Side-chain edits in a minibinder against a plant O-methyltransferase dimerisation domain-containing protein

The target is a plant O-methyltransferase dimerisation domain-containing protein from lamiids, and the sequence shown may be a single domain of it. Its site is mostly helical and rich in methionine, valine and leucine, with interspersed polar side chains and an adjoining polar loop.

Target sequence: MGPSANIQLPTQAEEERNCTYAMQLMSSSVLPVVLHSTIQLDVFEILAKDKATKLSALEIVSHMPNCKNPDAATMLDRMLYVLASYSLLDCSVVKEENGVMKRVYVLGTM

The binder has 70 residues and meets this site with two helices.

Starting binder sequence: MEEEIKILKNLLQIFIDAKDLLAATIDDDDDDDEDKYKKKLKKSLIKLIDSIIKIWEKFIDALEEMADNN

The two are predicted to dock like this:
């Protein structure tokens, strides 16, 4: 039995701090994954072609060749919003003809 | 605790979106000679993201078990 007698068990307060710290570390992986993914999807190149025009996720997807997923715009919009929260993109809200609000994106300012 | 779990689940969806969108843009069929390296990079990134998703699922499951003990 006895080989584990030297292990110090954390208190309940230490466990809660460790859990909070782990959640913060896990959350830090979101930006790198989104950034590498959007680079491989050519999102920044699509936006750079006309820096004066803000594009919605649907308009960005329309520039992707052979995109076969009907939910692509919804998926991309969530990723673009992450980039905007880090100021890599600028996000604005515009009102469509039917009164629905949509997000549009442009490269962040230099 | 329950709010943190919701936030992590929303972030997990972002990883799933990234994986699925990358996969949706891979062209396996017609003209495959020009972008073999780009295709390999997308596939490697998909594998990495899938590994991250599995780790996140285990972590979220552990947090849900902690919440259920109350």
């Amino acid at each position: 039995m006895g080989p584990s007698a030297n292990i110090q068990l954390p208190t309940q307060a230490e466990e809660e701090r460790n859990c909070t710290y782990a959640m913060q570390l896990m959350s830090s992986s979101v930006l790198p994954v989104v950034l590498h993914s959007t680079i491989q999807l050519d999102v920044f190149e699509i936006l750079a072609k006309d820096k004066a025009t803000k594009l919605s996720a649907l308009e960005i997807v329309s520039h992707m060749p052979n995109c076969k997923n009907p939910d692509a715009a919804t998926m991309l919009d969530r990723m673009l919003y992450v980039l905007a929260s880090y100021s890599l993109l600028d996000c604005s809200v515009v009102k469509e003809e039917n009164g629905v609000m949509k997000r549009v994106y442009v490269l962040g300012t230099m | 605790m329950e709010e943190e779990i919701k936030i992590l689940k929303n972030l997990l969806q972002i990883f799933i979106d990234a994986k699925d969108l990358l996969a949706a843009t891979i062209d396996d069929d017609d003209d495959d000679d020009e972008d073999k390296y780009k295709k390999k990079l997308k596939k490697s990134l998909i594998k990495l993201i899938d590994s991250i998703i599995k780790i996140w699922e285990k972590f979220i499951d552990a947090l849900e078990e902690m919440a259920d003990n109350n």

All structures and effects on binding described here are computational predictions, not measurements. Each mutant is made from the best binder so far, called the reference, which is initially the starting design. Edits always refer to binder residues.

1. The first mutant combines p.Leu11Met, p.Asp20Trp and p.Leu45Asn. Leu11 touches target Val30, Asp20 touches target Met75, and Leu45 lies against target His36, Ser37 and Gln40. The mutant is expected to be a weaker binder and is set aside. Met11 and Trp20 keep their partners, while Asn45 hydrogen-bonds to target Ser37 and Gln40 but leaves His36. The salt bridge from binder Lys38 to target Asp42 also disappears, so the new hydrogen bonds may not repay what is lost.

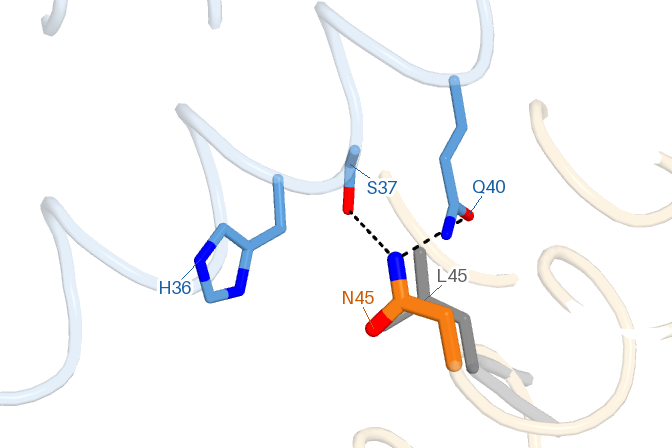
Close-up of p.Leu45Asn with target His36, Ser37 and Gln40, showing the old side chain in gray, the new one in orange and target residues in blue. Each close-up shows one of several predicted models, with close polar atoms joined by dashes; the description keeps to bonds found in a majority of the models.

2. The single edit p.Ile14Val shortens a first-helix residue that only grazes target Val34, Arg78, Met79 and Val82. This mutant is expected to be a stronger binder and becomes the reference. Val14 settles against target Met79 and Val82, and binder Gln13, Asp17 and Leu63 gain contacts with target Arg78, Met79 and Cys19, respectively. The smaller side chain plausibly lets the helix seat more closely.

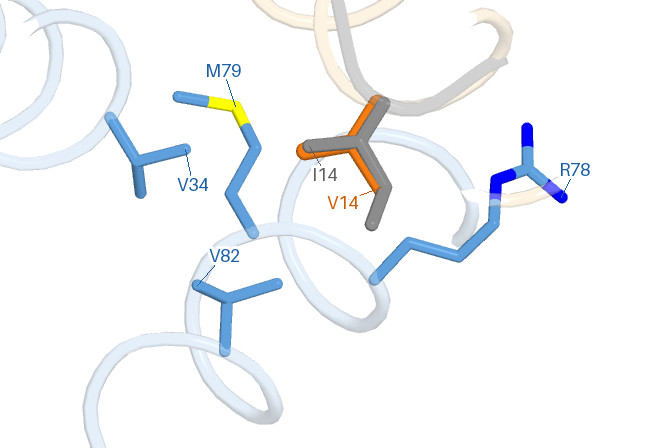
The p.Ile14Val edit with target Val34, Arg78, Met79 and Val82.

3. Here p.Glu4Gln, p.Leu41Glu and p.Trp56Phe are made together. Glu4 contacts target Met23, Leu41 contacts target Gln40, and Trp56 spans target Met26 and Val30. A weaker binder is expected, and the reference stands. Gln4 keeps its partner and Glu41 hydrogen-bonds to target Gln40, but Phe56 reaches only target Met26, and binder Val14 parts from target Met79. Reduced nonpolar coverage is a possible cause, although no edit is isolated.

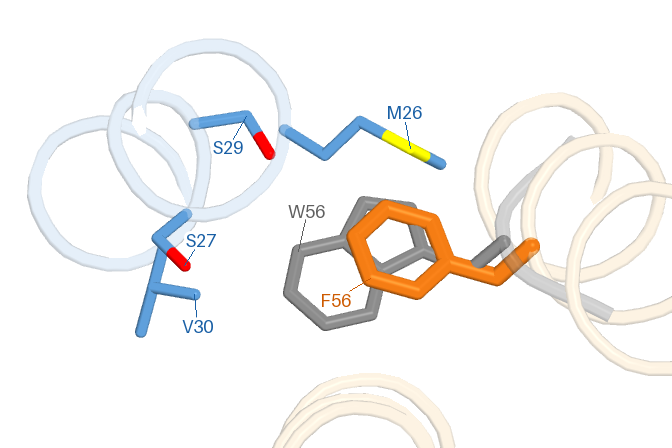
The p.Trp56Phe edit with target Met26, Ser27, Ser29 and Val30.

4. The edits p.Glu4Gln and p.Trp56Phe recur, now with p.Leu63Phe, at a leucine touching target Cys19 and Met23. This mutant is also expected to be a weaker binder and is dropped. Phe56 again misses target Val30, Phe63 touches only target Cys19, and binder Phe59 loses target Met23. Thinner packing along the second helix may outweigh new contacts made by binder Ile7 and Leu11.

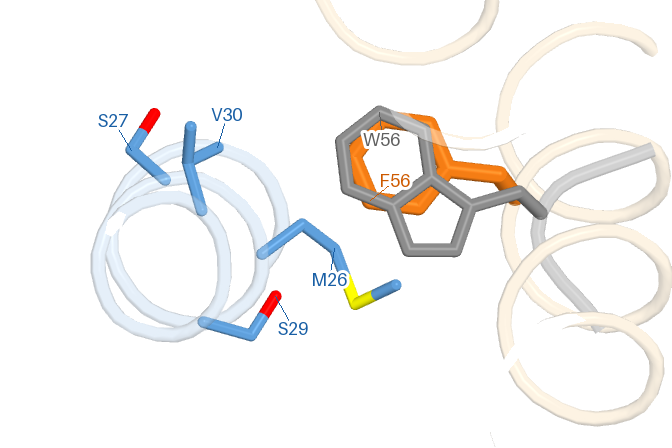
Target Met26, Ser27, Ser29 and Val30 around p.Trp56Phe.

5. This mutant carries p.Asp17Ile, p.Trp56Val and p.Leu63Trp. Asp17 forms a salt bridge with target Arg78 and touches Met75 and Met79; Trp56 covers target Met26 and Val30, and Leu63 covers target Cys19 and Met23. It is expected to be a much weaker binder and is not kept. Ile17 preserves packing but cannot pair with a charge, Val56 reaches only target Met26, and Trp63 shifts to target Glu15. The missing salt bridge and poorly matched side-chain sizes could both contribute.

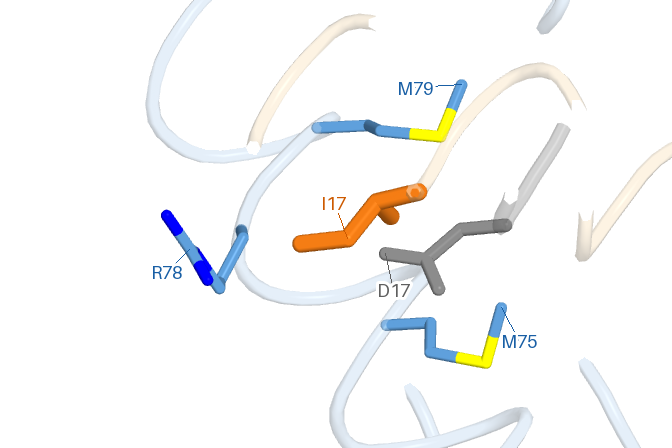
The p.Asp17Ile edit with target Met75, Arg78 and Met79.

6. The edits are p.Leu8Pro, p.Leu22His and p.Leu63Met. Leu8 rests on target Met23, Leu22 on target Ser37 and Leu41, and Leu63 on target Cys19 and Met23. A far weaker binder is expected, leaving the reference in place. The mutant cannot be placed reliably on the target, so its contacts are unknown. Proline may disrupt the first helix, and histidine may suit a leucine-facing position poorly.

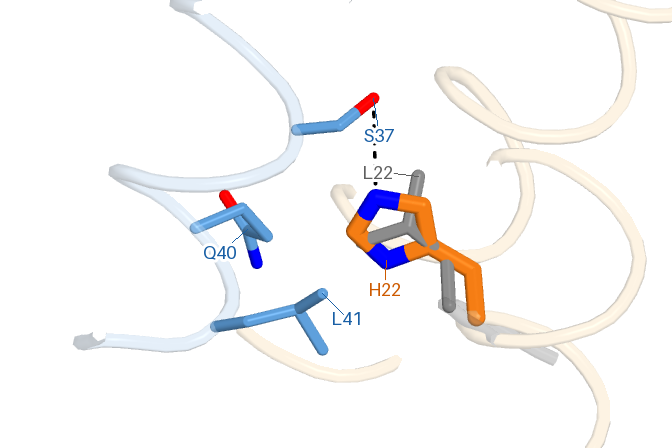
The p.Leu22His edit with target Ser37, Gln40 and Leu41.

7. Next come p.Gln13Leu, p.Ala24Glu and p.Ile26Thr. Gln13 touches target Arg78, Ala24 makes a backbone hydrogen bond with target Lys68 and touches Asn69, and Ile26, in the binder's loop, brushes target Lys68. The mutant is expected to be a much weaker binder and is discarded. Glu24 hydrogen-bonds to target Asn69, but the backbone bond is gone. Leu13 scarcely reaches target Arg78, Thr26 has no lasting contact, and binder Thr25 loses target Cys67, suggesting a poorer fit against the target loop.

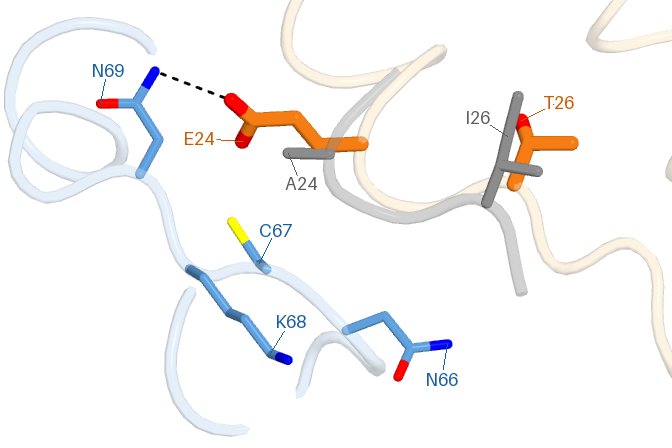
The p.Ala24Glu and p.Ile26Thr edits with target Asn66, Cys67, Lys68 and Asn69.

8. This mutant combines p.Asp17Tyr, p.Leu21Asn and p.Lys38Pro. Asp17 and Lys38 form salt bridges with target Arg78 and Asp42, respectively, while Leu21 sits among target Leu41, Ala72 and Leu76. It is expected to be a far weaker binder, and the reference stays. No dependable bound arrangement emerges. Removing two charge pairs, making a nonpolar contact polar and placing proline in a helix are all plausible causes.

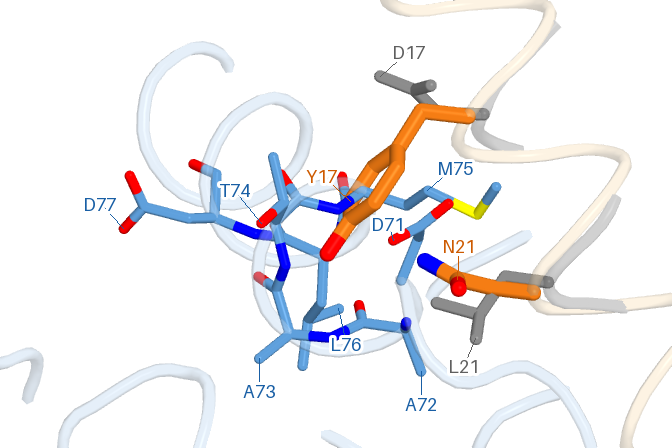
The p.Asp17Tyr and p.Leu21Asn edits, laid onto the reference pose, with target residues Asp71 to Asp77.

9. The edits p.Ile7His, p.Leu11Glu and p.Trp56Phe are combined. Ile7 has no lasting target contact, Leu11 touches target Val30, and Trp56 touches target Met26 and Val30. A stronger binder is expected, and all three edits enter the reference. Glu11 hydrogen-bonds to target Ser27 while still lying against Val30, His7 remains unengaged, and Phe56 touches only target Met26. Glutamate may suit this spot because it has a nonpolar stem and a polar tip, but its contribution is not isolated.

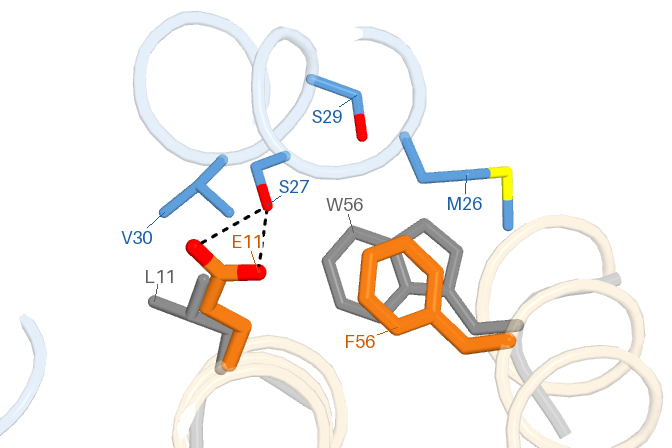
The p.Trp56Phe and p.Leu11Glu edits with target Met26, Ser27, Ser29 and Val30.

10. The second helix receives p.Leu41Glu, p.Ile52Val and p.Leu63Phe. Binder Leu41 now only grazes target Gln40, Ile52 grazes target Ser29 and Val33, and Leu63 touches target Met23. The mutant is expected to be a comparable binder and is not adopted. Glu41 hydrogen-bonds to target Gln40, Val52 stays marginal, and Phe63 spreads over target Cys19, Met23 and Met26. Contacts lost by binder Ile55 and Phe59 may cancel these gains.

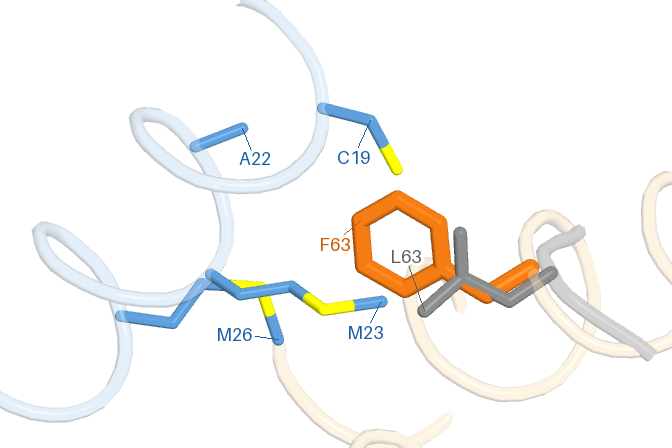
The p.Leu63Phe edit with target Cys19, Ala22, Met23 and Met26.

11. Made alone, p.Glu4Gln removes the charge from a residue lying against target Met23. A binder of similar strength is expected, so the reference is unchanged. Gln4 makes the same contact, which suggests that the charge matters little and that this edit is unlikely to explain mutants 3 and 4.

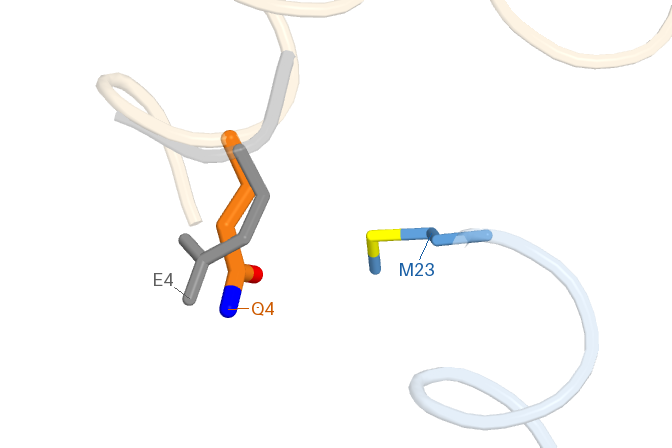
The p.Glu4Gln edit with target Met23.

12. The single edit p.Asp17Pro replaces the residue that pairs with target Arg78 and touches Met75 and Met79. The result is expected to be a much weaker binder and is rejected. Pro17 retains only target Met75, and binder Gln13 also loses target Arg78. Loss of the salt bridge is a likely factor, consistent with mutants 5 and 8, though proline may also distort the helix.

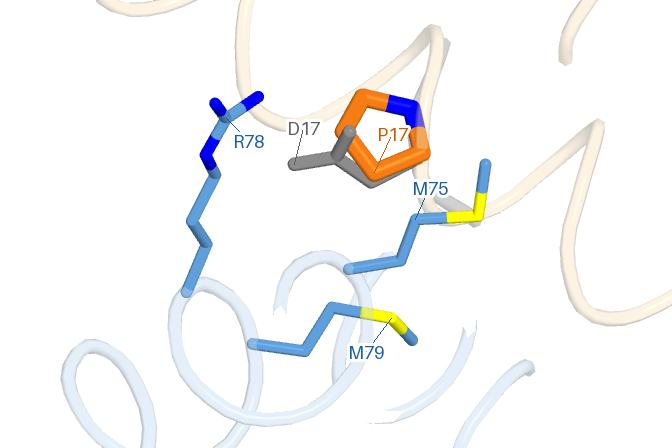
The p.Asp17Pro edit with target Met75, Arg78 and Met79.

13. The edit p.Phe59Tyr adds a hydroxyl to a ring that contacts target Ala22, Met23 and Met26. This mutant is expected to be a weaker binder, so Phe59 stays. Tyr59 keeps both methionines but loses target Ala22. Binder Ile55 and Leu63 lose packing, and binder Asp27 loses its hydrogen bond to target Asn66. The hydroxyl probably fits this nonpolar patch poorly and shifts the binder.

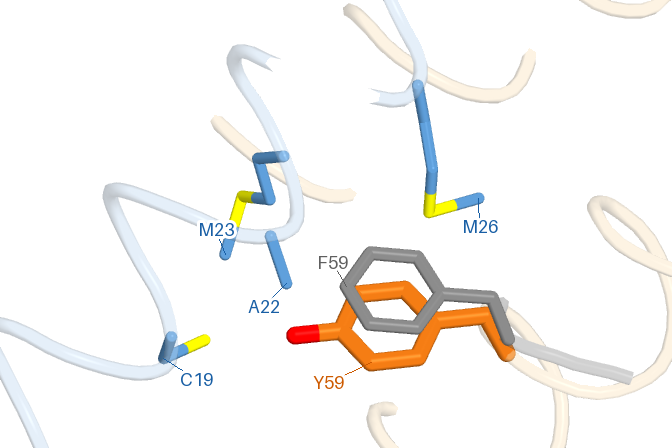
The p.Phe59Tyr edit with target Cys19, Ala22, Met23 and Met26.

14. Here p.Phe15Leu joins p.Ile52Val and p.Leu63Phe. Phe15 covers target Ser29, Val30 and Val33, Ile52 brushes target Ser29 and Val33, and Leu63 touches target Met23. The mutant is expected to be a stronger binder and becomes the reference. Leu15 touches only target Val33, Phe63 spans target Cys19, Met23 and Met26, and binder Leu8 and Val14 gain target Met26 and Met79, respectively. Mutant 10 shares the other two edits, so the smaller Leu15 may allow closer seating, although it is never tested alone.

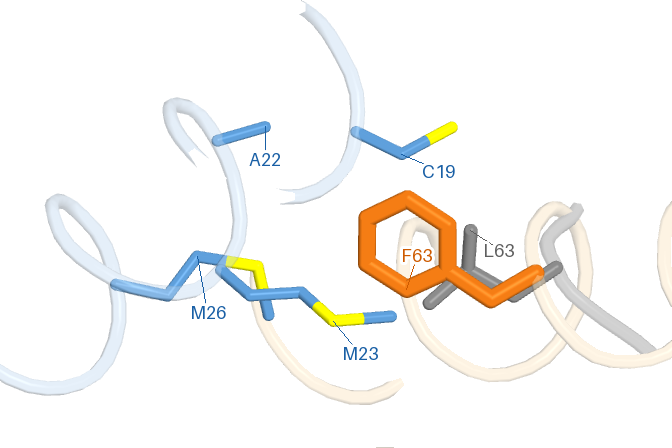
Target Cys19, Ala22, Met23 and Met26 around p.Leu63Phe.

15. This mutant carries p.Leu22Phe, p.Ile49Asp and p.Met66Val. Leu22 contacts target Ser37 and Leu41, Ile49 contacts target Val33, and Met66 contacts target Cys19. A far weaker binder is expected, and none of the edits is kept. Phe22 leaves target Leu41 for His36 and Gln40, Asp49 hydrogen-bonds to target His36 while remaining against Val33, and Val66 disengages. Binder Ala24 also loses its backbone bond to target Lys68. Extra bulk near the loop and a charge against valine may both be costly.

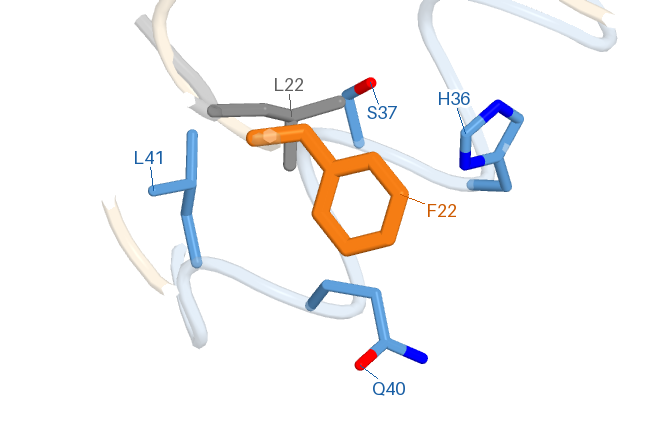
The p.Leu22Phe edit with target His36, Ser37, Gln40 and Leu41.

16. The edits p.Glu4Gln, p.Asp20Asn and p.Met66Ile alter residues touching target Met23, Met75 and Cys19, respectively. The mutant is expected to be about as strong a binder as the reference, which is retained. Both amides keep their contacts, Ile66 only skims target Glu15 and Cys19, and binder Phe63 gains target Ala22. Neither acidic charge appears essential, as is reasonable opposite methionine.

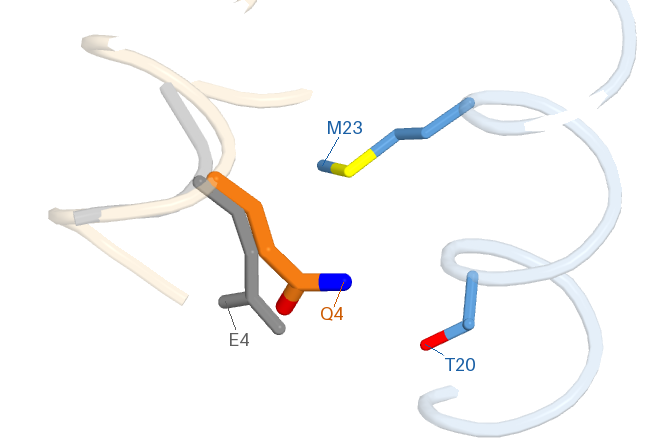
The p.Glu4Gln edit with target Thr20 and Met23.

17. Now p.Glu4Gln and p.Met66Ile accompany p.Leu41Glu, at residues touching target Met23, Cys19 and Gln40, respectively. A comparable binder is again expected, and the reference holds. Gln4 keeps its contact, while Glu41 and Ile66 hardly reach the target. Binder Leu45 takes over from binder Lys42 against target Gln40, so neighbouring residues may compensate for one another here.

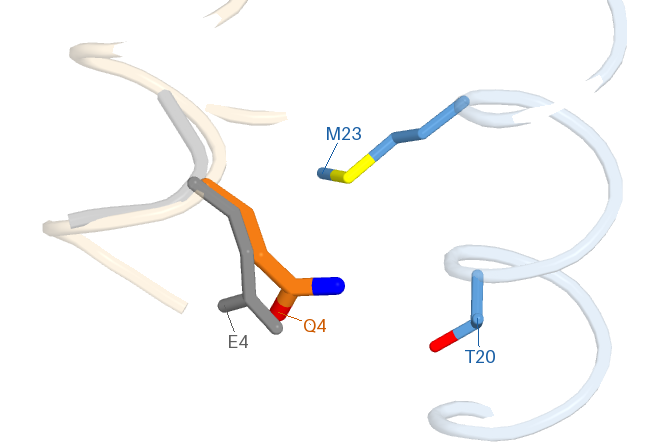
Target Thr20 and Met23 beside p.Glu4Gln.

18. This mutant combines p.Glu4Met, p.Phe56Trp and p.Phe59Ile. Glu4 touches target Met23, and both phenylalanines lie on target Met26. It is expected to be a much weaker binder and is not kept. Met4 and Ile59 keep those partners, and Trp56 adds target Ser27, Val30 and a hydrogen bond to Ser29, while binder Phe63 loses target Met26. The contacts do not readily explain so large a drop, though disturbed aromatic packing is possible.

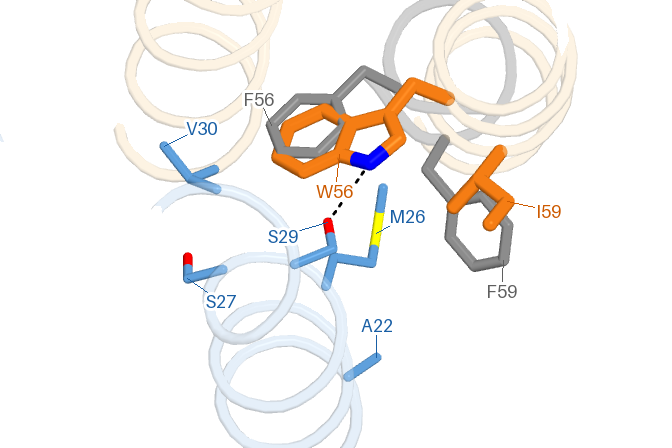
The p.Phe56Trp and p.Phe59Ile edits with target Ala22, Met26, Ser27, Ser29 and Val30.

The best design overall is mutant 14, which carries p.Ile7His, p.Leu11Glu, p.Ile14Val, p.Phe15Leu, p.Ile52Val, p.Trp56Phe and p.Leu63Phe. It is expected to be a far stronger binder than the starting design, and its interface is predicted with confidence.

Final binder sequence: MEEEIKHLKNELQVLIDAKDLLAATIDDDDDDDEDKYKKKLKKSLIKLIDSVIKIFEKFIDAFEEMADNN

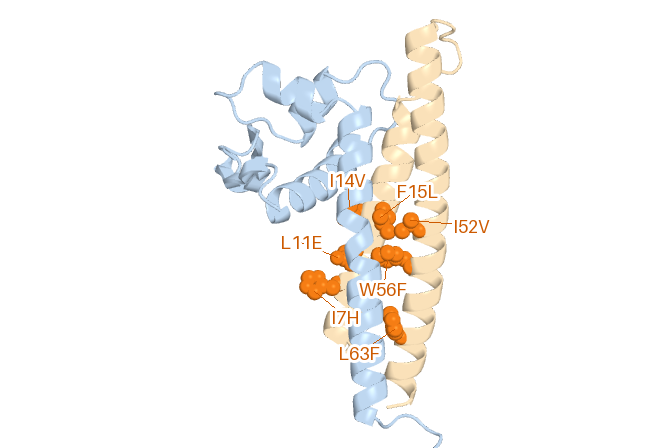
The whole final complex, with the target in pale blue, the binder in pale orange and side chains that differ from the start as orange spheres.

Against this target, the predictions favor compact nonpolar side chains along the middle of the interface. Binder Val14 meets target Met79 and Val82, binder Leu15 and Ile49 meet target Val33, binder Leu21 and Leu22 meet target Leu41, and binder Leu45 meets target His36 and Ser37. Of these, only Val14 is supported by an isolated edit. The predictions also favor binder Phe56, Phe59 and Phe63 around target Met26, with binder Leu8 and Phe63 extending coverage to target Met23.

The favored polar groups have specific partners: binder Asp17 with target Arg78, binder Lys38 with target Asp42, binder Glu11 with target Ser27, and the backbone of binder Ala24 with that of target Lys68. Binder positions 4, 20, 41 and 66 appear to tolerate some change. The predictions argue against replacing binder Asp17, putting proline in the helices or adding a hydroxyl at position 59. On the less direct evidence of combined edits, they also disfavor polar side chains at binder positions 21, 45 and 49 and larger ones at 22 and 24, even where these offer new hydrogen bonds.